Scientist: The target is segregation and condensation protein B, from the Terrabacteria group.

Target sequence, possibly a single domain: MDLISQLRSRIESILLVIDAPVSAEALARTLGAEVSVVRDTLRATARELDDRGSGMDLRENAEGWRLYTRRENADAVEAFLLDGTQPRLSRAALETLAVIAYRQPVTRAQVAAVRGVNVDGVVRTLTLRGLIKEAEPEPSTLAHRYETTELFLELLGIDSLARLPELAPLLPGVEAIDEEF

Starting minibinder: SHDDDDDSDAAVILKLFALLLEFVQFKREGDEEKAKELKDEMKRIATTKLSGKTRKEFEQFLKQFL

Structure prediction before any mutation:
Amino acid sequence: MDLISQLRSRIESILLVIDAPVSAEALARTLGAEVSVVRDTLRATARELDDRGSGMDLRENAEGWRLYTRRENADAVEAFLLDGTQPRLSRAALETLAVIAYRQPVTRAQVAAVRGVNVDGVVRTLTLRGLIKEAEPEPSTLAHRYETTELFLELLGIDSLARLPELAPLLPGVEAIDEEF
Amino acid sequence: SHDDDDDSDAAVILKLFALLLEFVQFKREGDEEKAKELKDEMKRIATTKLSGKTRKEFEQFLKQFL
Repeated sequence: MDLISQLRSRIESILLVIDAPVSAEALARTLGAEVSVVRDTLRATARELDDRGSGMDLRENAEGWRLYTRRENADAVEAFLLDGTQPRLSRAALETLAVIAYRQPVTRAQVAAVRGVNVDGVVRTLTLRGLIKEAEPEPSTLAHRYETTELFLELLGIDSLARLPELAPLLPGVEAIDEEF
Repeated sequence: SHDDDDDSDAAVILKLFALLLEFVQFKREGDEEKAKELKDEMKRIATTKLSGKTRKEFEQFLKQFL
């Protein structure tokens, strides 16, 4: 019924394509807008989406703003993702997923080092497919870390990562779970 | 010479796990011929490139899927 502002329309487009949270400051720089106006627009958008029961949920965390699916719809999203009608993941994507599964929680740089290639596109794809999600950031650098999801376990038909072969002690990242101190 | 010449058991397991994920993908699509090819490839790699204890553990794990 009511038209959204051009600023909001542009912000929504950017939020659709990013693979990590974005700050209001970064949006303001890109769009040539005042930070306060961008921040107000983000908050109004988040409130409006929530109030009308949208399937999209705009949230702010410590790293910035990102779209999520509405929590009440998690069952519908999981049903669709488990359906098996989605496009096949490439072998390269599955190789990256395997590294994450065995080394989690793991940063993008750590995954790229094991894979020997840039993994940004694949990490985005795996995230959109619901197979990985952000974990607690690296404590010293605050770098984003990734871990597998419950959907990943369901795809494999196992109830925990401990079922993975002999590399289970290395699975979450040896440095992350051992008494390394 | 360091590229493919000496895969550790960990590196081989990562490759085998990627093949397992691909196998699951084809099984869900109903492509039994491709799934069989991947199963056979996993068997060949496990028997030729994994050390004895690690091979047994991978083979035990694989029984859940095959």

Colleague: Every structure and outcome here is a computed prediction, not a measurement.

Scientist: The first trial gives the binder glutamate in place of Ala10, methionine in place of Glu57 and tryptophan in place of Phe58. Ala10, in helix 1, grazes target Leu167. In helix 3, Glu57 brushes target Glu166 and Phe58 rests on target Pro165. How would this alter engagement?

Colleague: It strengthens predicted engagement and becomes the baseline. The binder shifts, and Glu10 forms a salt bridge with target Arg103, despite the target's like-charged Glu175 nearby. Met57 meets target Pro169 and Leu170, while Trp58 has no steady contact. The bridge plausibly helps, but no change is tested alone.

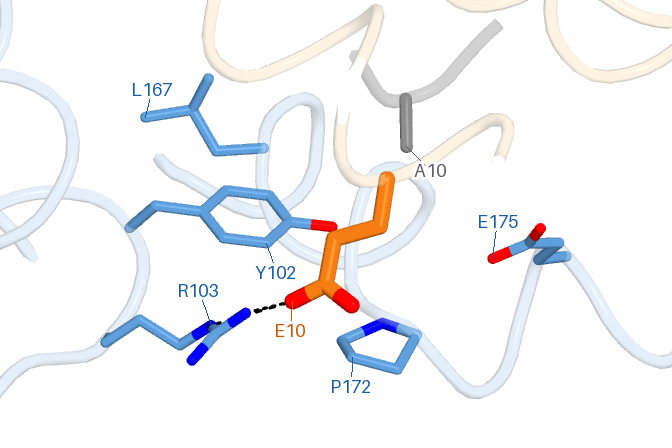
Glutamate (orange) in place of binder Ala10 (gray), with target residues including Arg103, Leu167 and Glu175 in blue. The close-ups each come from a single predicted structure, whose polar contacts are dashed; the text goes by what most predictions agree on, which may be fewer bonds.

Scientist: Binder Glu10 now pairs with Arg103, and Phe17 lies against target Ala98, Ala101 and Leu156. Is the binder improved by leucine in place of Glu10 and valine in place of Phe17?

Colleague: It appears not; predicted binding worsens. Leu10 touches target Leu170 and Leu171, and Val17 touches target Ala98 and Tyr102. The lost salt bridge, the much smaller side chain at 17, or both could be responsible.

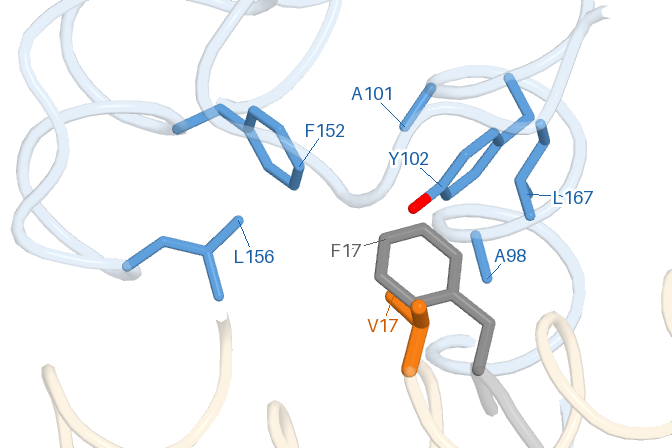
Valine in place of binder Phe17, with target Ala98, Ala101, Tyr102 and Leu156.

Scientist: Along helix 1, Ala18 touches target Glu95, Leu21 nestles among target Leu94, Leu97, Ala98, Phe152 and Leu156, and Glu22 bridges to target Arg91. Does methionine in place of both Ala18 and Leu21, with leucine in place of Glu22, make a weaker binder?

Colleague: Yes, far weaker in the prediction. The binder moves, Met18 adds contact with target Leu94, Met21 loses Phe152 and Leu156, and Leu22 touches Arg91 without pairing with its charge. Crowding at 18 and the missing bridge are plausible causes, though the effects cannot be separated.

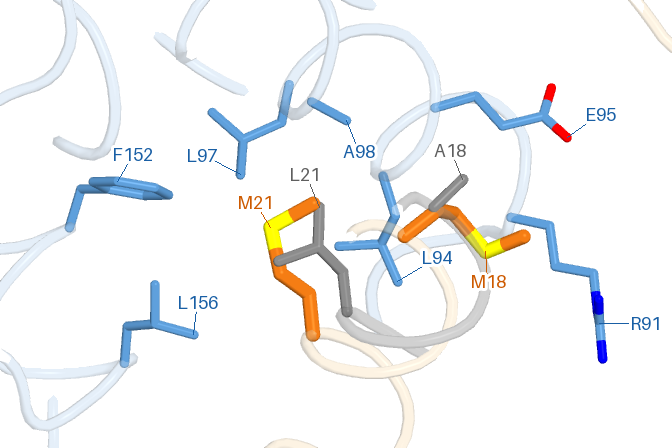
Methionine in place of binder Leu21 and Ala18, with target Leu94, Glu95, Phe152 and Leu156.

Scientist: How would threonine in place of Glu10, the partner of target Arg103, and alanine in place of Ser51, a binder loop residue with no steady contact, affect engagement?

Colleague: They weaken modelled engagement. In a shifted pose, Thr10 lies against target Leu170 and Ala51 stays clear of the target. Losing the charge pair again seems the likelier cause.

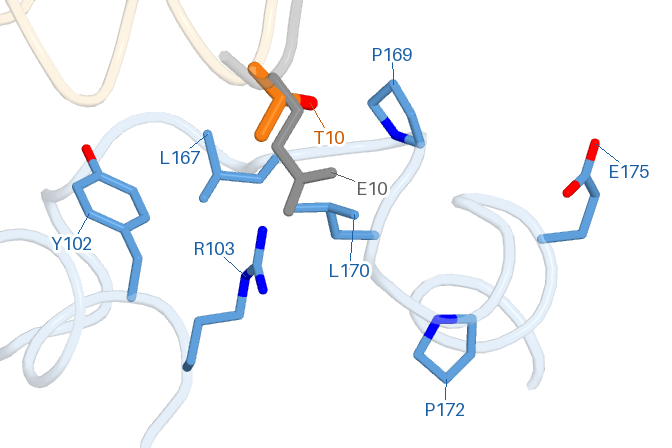
Threonine in place of binder Glu10, with target Arg103 and Leu170.

Scientist: Lys53, in the binder's helix 3, only skims target Glu179. Is the binder improved by alanine in its place?

Colleague: It appears not; predicted binding is about the same, so the baseline stays. Ala53 has no lasting contact, which suggests that the glancing encounter of opposite charges adds little.

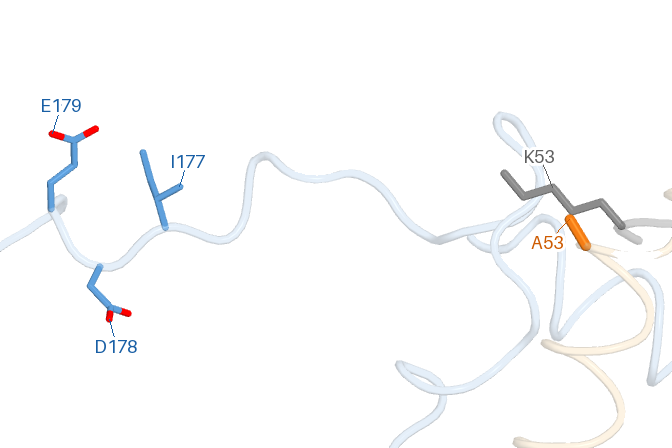
Alanine in place of binder Lys53, with target Ile177, Asp178 and Glu179.

Scientist: Binder Ala18 sits against target Glu95, while Arg28 hydrogen-bonds to the backbone of target Leu82 and touches target Leu155. Do valine in place of Ala18 and tyrosine in place of Arg28 weaken binding?

Colleague: Yes, it is predicted to be weaker. Val18 still touches Glu95, and Tyr28 rests on Leu82 and Leu155 without the hydrogen bond. The binder shifts, and its Leu21 loses target Phe152. Either change might disturb how the helix sits.

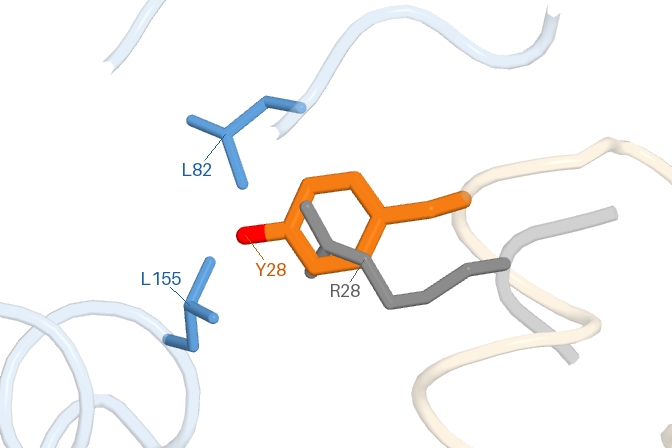
Tyrosine in place of binder Arg28, with target Leu82 and Leu155.

Scientist: How would engagement respond to just isoleucine in place of Glu10, which bridges to target Arg103?

Colleague: Computed engagement weakens. Ile10 hardly reaches Arg103. This trial isolates the position and supports the idea that glutamate's charge supplies something a hydrophobic side chain cannot.

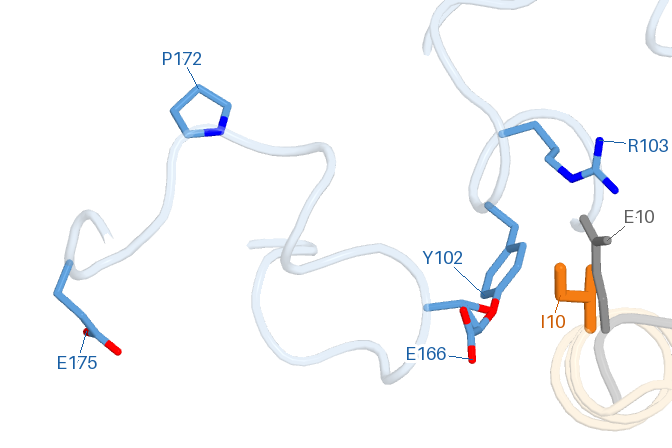
Isoleucine in place of binder Glu10, with target Tyr102, Arg103 and Glu175.

Scientist: Is the binder improved by arginine in place of Ser8, which has no steady target contact, and tyrosine in place of Ala18, beside target Glu95?

Colleague: It appears not; predicted binding worsens greatly. Arg8 finds no partner, while Tyr18 spreads over target Arg91, Leu94 and Glu95 and the pose moves. Every larger residue tried at 18 accompanies a shift and a loss, so space there is probably tight, although each comes with other changes.

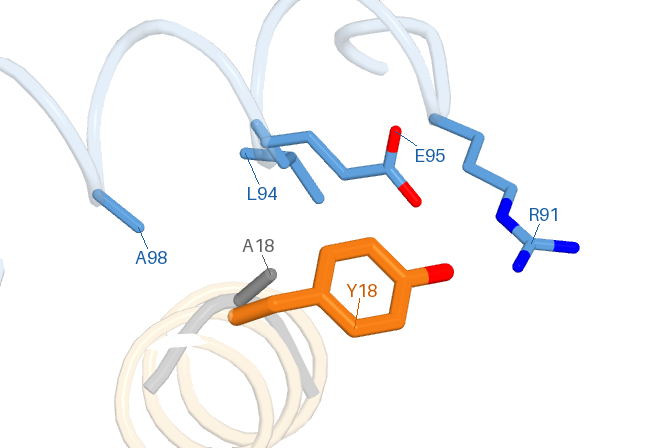
Tyrosine in place of binder Ala18, with target Arg91, Leu94 and Glu95.

Scientist: Binder Phe26 leans on target Arg88, and Ser51 lies off the interface. Do tryptophan in place of Phe26 and phenylalanine in place of Ser51 make a weaker binder?

Colleague: No, expected binding is essentially unchanged, and neither is kept. Trp26 leans on the same arginine, and Phe51 has no steady contact. Either aromatic ring seems to serve at 26.

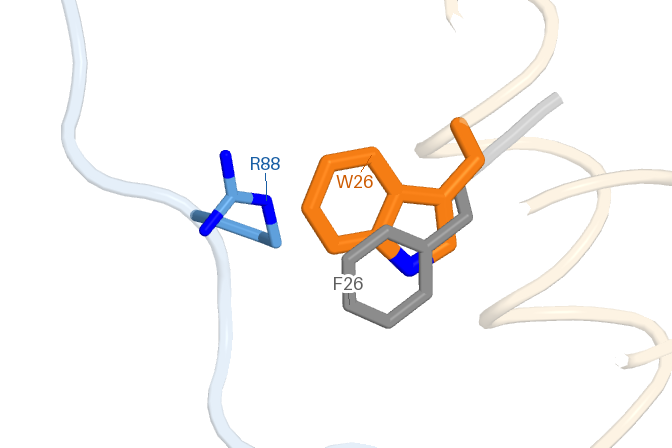
Tryptophan in place of binder Phe26, with target Arg88.

Scientist: Binder Glu29 forms a salt bridge with that same Arg88. How would alanine in its place affect engagement?

Colleague: It leaves predicted engagement about the same. Ala29 loses touch with the target, and binder Arg28 trades its backbone hydrogen bond at target Leu82 for ones at Glu154 and Leu155. Either this bridge contributes little or the rearrangement compensates.

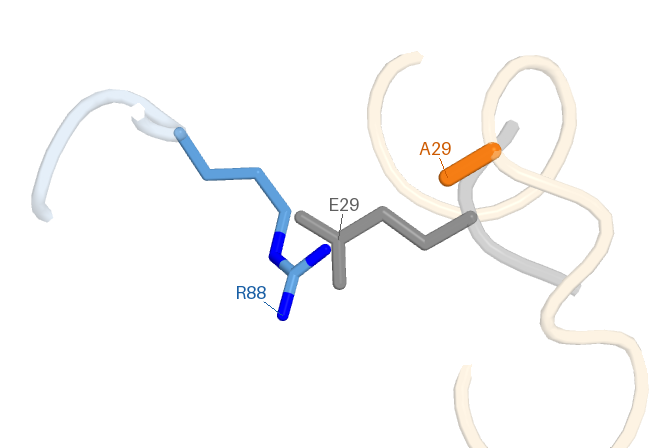
Alanine in place of binder Glu29, with target Arg88.

Scientist: Is the binder improved by arginine in place of Glu29, reversing the charge that pairs with target Arg88?

Colleague: It appears not; the prediction hardly moves, so Glu29 stays. Arg29 lies along Arg88 and hydrogen-bonds to the backbone of target Gly84 and Gln86, while binder Arg28 loses its bond to Leu82. The position seems tolerant of either charge.

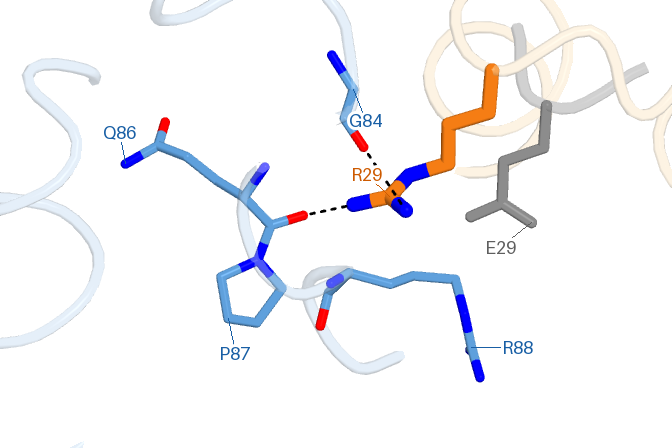
Arginine in place of binder Glu29, with target Gly84, Gln86 and Arg88.

Scientist: Binder Leu14 touches target Val99 and Tyr102, a helical turn from Glu10 and its bridge to Arg103. Do aspartate in place of Glu10 and glutamate in place of Leu14 weaken binding?

Colleague: Yes, modelled binding is weaker. The pose shifts, and Glu14 takes over the bridge while still touching Tyr102. Asp10 merely grazes target Leu167, Ala168 and Leu170. Aspartate may be too short, and bridging from 14 probably sacrifices useful hydrophobic contact.

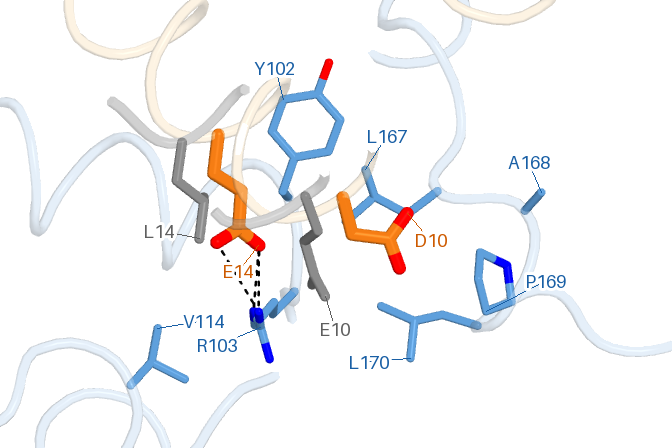
Glutamate in place of binder Leu14 and aspartate in place of Glu10, with target Tyr102, Arg103 and Leu167.

Scientist: How would leucine in place of Phe17, whose ring meets target Ala98, Ala101 and Leu156, alter engagement?

Colleague: It strengthens predicted engagement, giving a new baseline. Leu17 sits against target Ala98 and Tyr102, and the binder resettles. Its Leu14 gains Ala98 as Leu21 loses it, Leu20 reaches target Leu156, and Trp58 meets target Pro165. A medium-sized hydrophobic residue may let the helix fit better. The earlier valine may be too small, but that trial also removes Glu10.

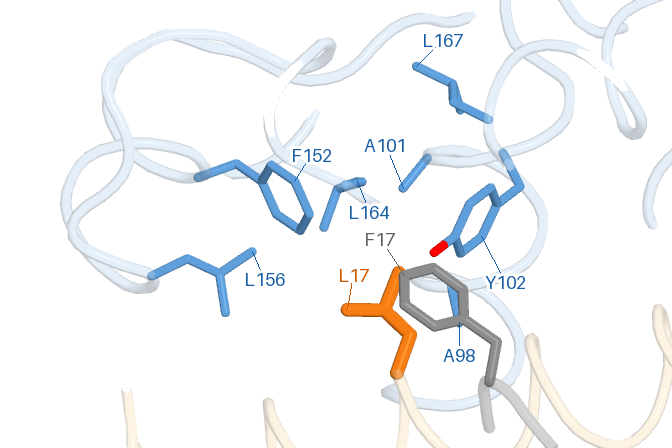
Leucine in place of binder Phe17, with target Ala98, Tyr102 and Leu156.

Scientist: Binder Leu14 now contacts target Ala98, Val99 and Tyr102. In helix 3, Thr54 has no steady partner and Phe65 brushes target Leu156 and Ile158. Is the binder improved by methionine in place of Leu14, arginine in place of Thr54 and tryptophan in place of Phe65?

Colleague: It appears not; computed binding worsens. Met14 trades target Ala98 for Val114, Arg54 hydrogen-bonds to the backbone of target Ala168 and touches Pro169, and Trp65 meets target Ile158 and Arg163. These contacts do not readily explain the loss.

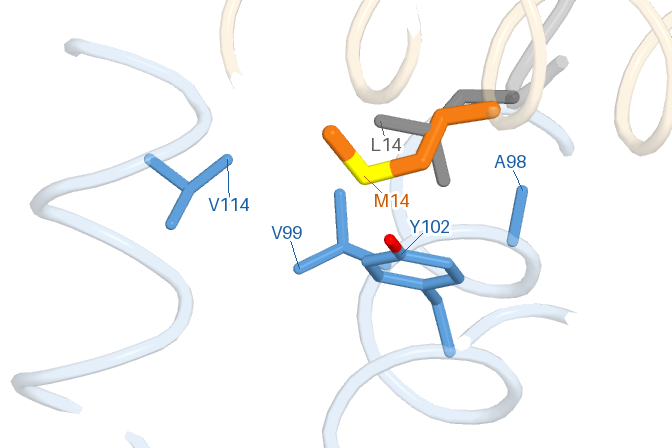
Methionine in place of binder Leu14, with target Ala98, Val99, Tyr102 and Val114.

Scientist: Binder Leu21 touches target Leu94, Leu97, Phe152 and Leu156, Glu29 pairs with target Arg88, and Thr54 is unengaged. Does methionine in place of Leu21, with alanine in place of both Glu29 and Thr54, make a weaker binder?

Colleague: No, predicted binding is about the same, and the baseline stands. Met21 keeps leucine's partners and adds target Ala98 and Leu155, Ala29 drops the bridge, and Ala54 skims target Leu170. Wider contact does not guarantee a net gain.

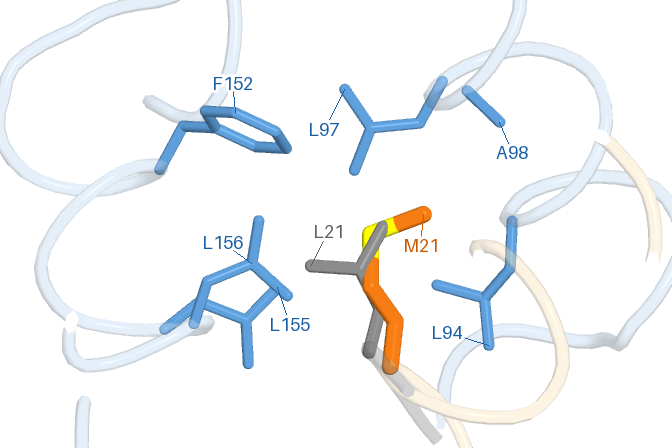
Methionine in place of binder Leu21, with target Leu94, Ala98, Phe152 and Leu155.

Scientist: How would engagement respond to methionine in place of Leu21, in that same hydrophobic patch, with isoleucine in place of Val24, which rests on target Leu155?

Colleague: Modelled engagement strengthens, and both changes are kept. Met21 contacts target Leu94, Leu97, Ala98 and Leu155, while binder Ile24 and Leu17 reach target Leu156. Since the other Met21 designs show no gain, the benefit may come from isoleucine's extra bulk or from how the pair shares the patch.

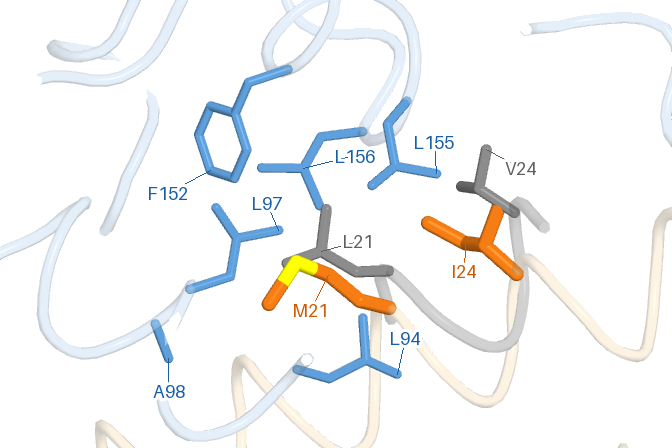
Methionine in place of binder Leu21 and isoleucine in place of Val24, with target Leu94, Leu97, Leu155 and Leu156.

Scientist: Which design is best overall?

Colleague: That last one, which carries Glu10, Leu17, Met21, Ile24, Met57 and Trp58. It is predicted to bind far better than the start, with a confidently modelled interface.

Final sequence: SHDDDDDSDEAVILKLLALLMEFIQFKREGDEEKAKELKDEMKRIATTKLSGKTRKMWEQFLKQFL

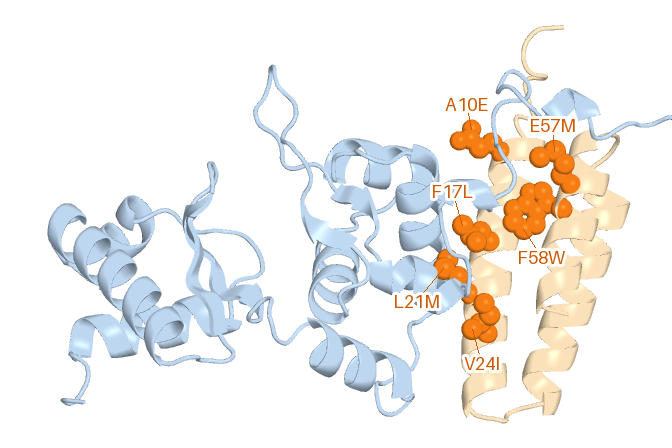
The final complex, with the target pale blue, the binder pale orange and side chains that differ from the start as orange spheres.

Scientist: What does this target want from a binder?

Colleague: The predictions favor a hydrophobic face on helix 1. Binder Ile13, Leu14, Leu17, Met21 and Ile24 cover the target around Leu94, Ala98, Tyr102, Leu155 and Leu156, with leucine preferred to phenylalanine at 17. Polar contacts flank that face: Glu10 pairs with target Arg103, Glu22 pairs with target Arg91, and Gln25 and Arg28 hydrogen-bond to the target's backbone. Helix 3 adds Met57, Trp58 and Phe61 around target Pro165, and Phe65 on target Leu156.

They disfavor replacing Glu10 and, less certainly because the changes come in combination, enlarging Ala18, putting a charge at 14, or giving up Glu22 or Arg28. Binder positions 26, 29, 51 and 53 appear to allow more freedom.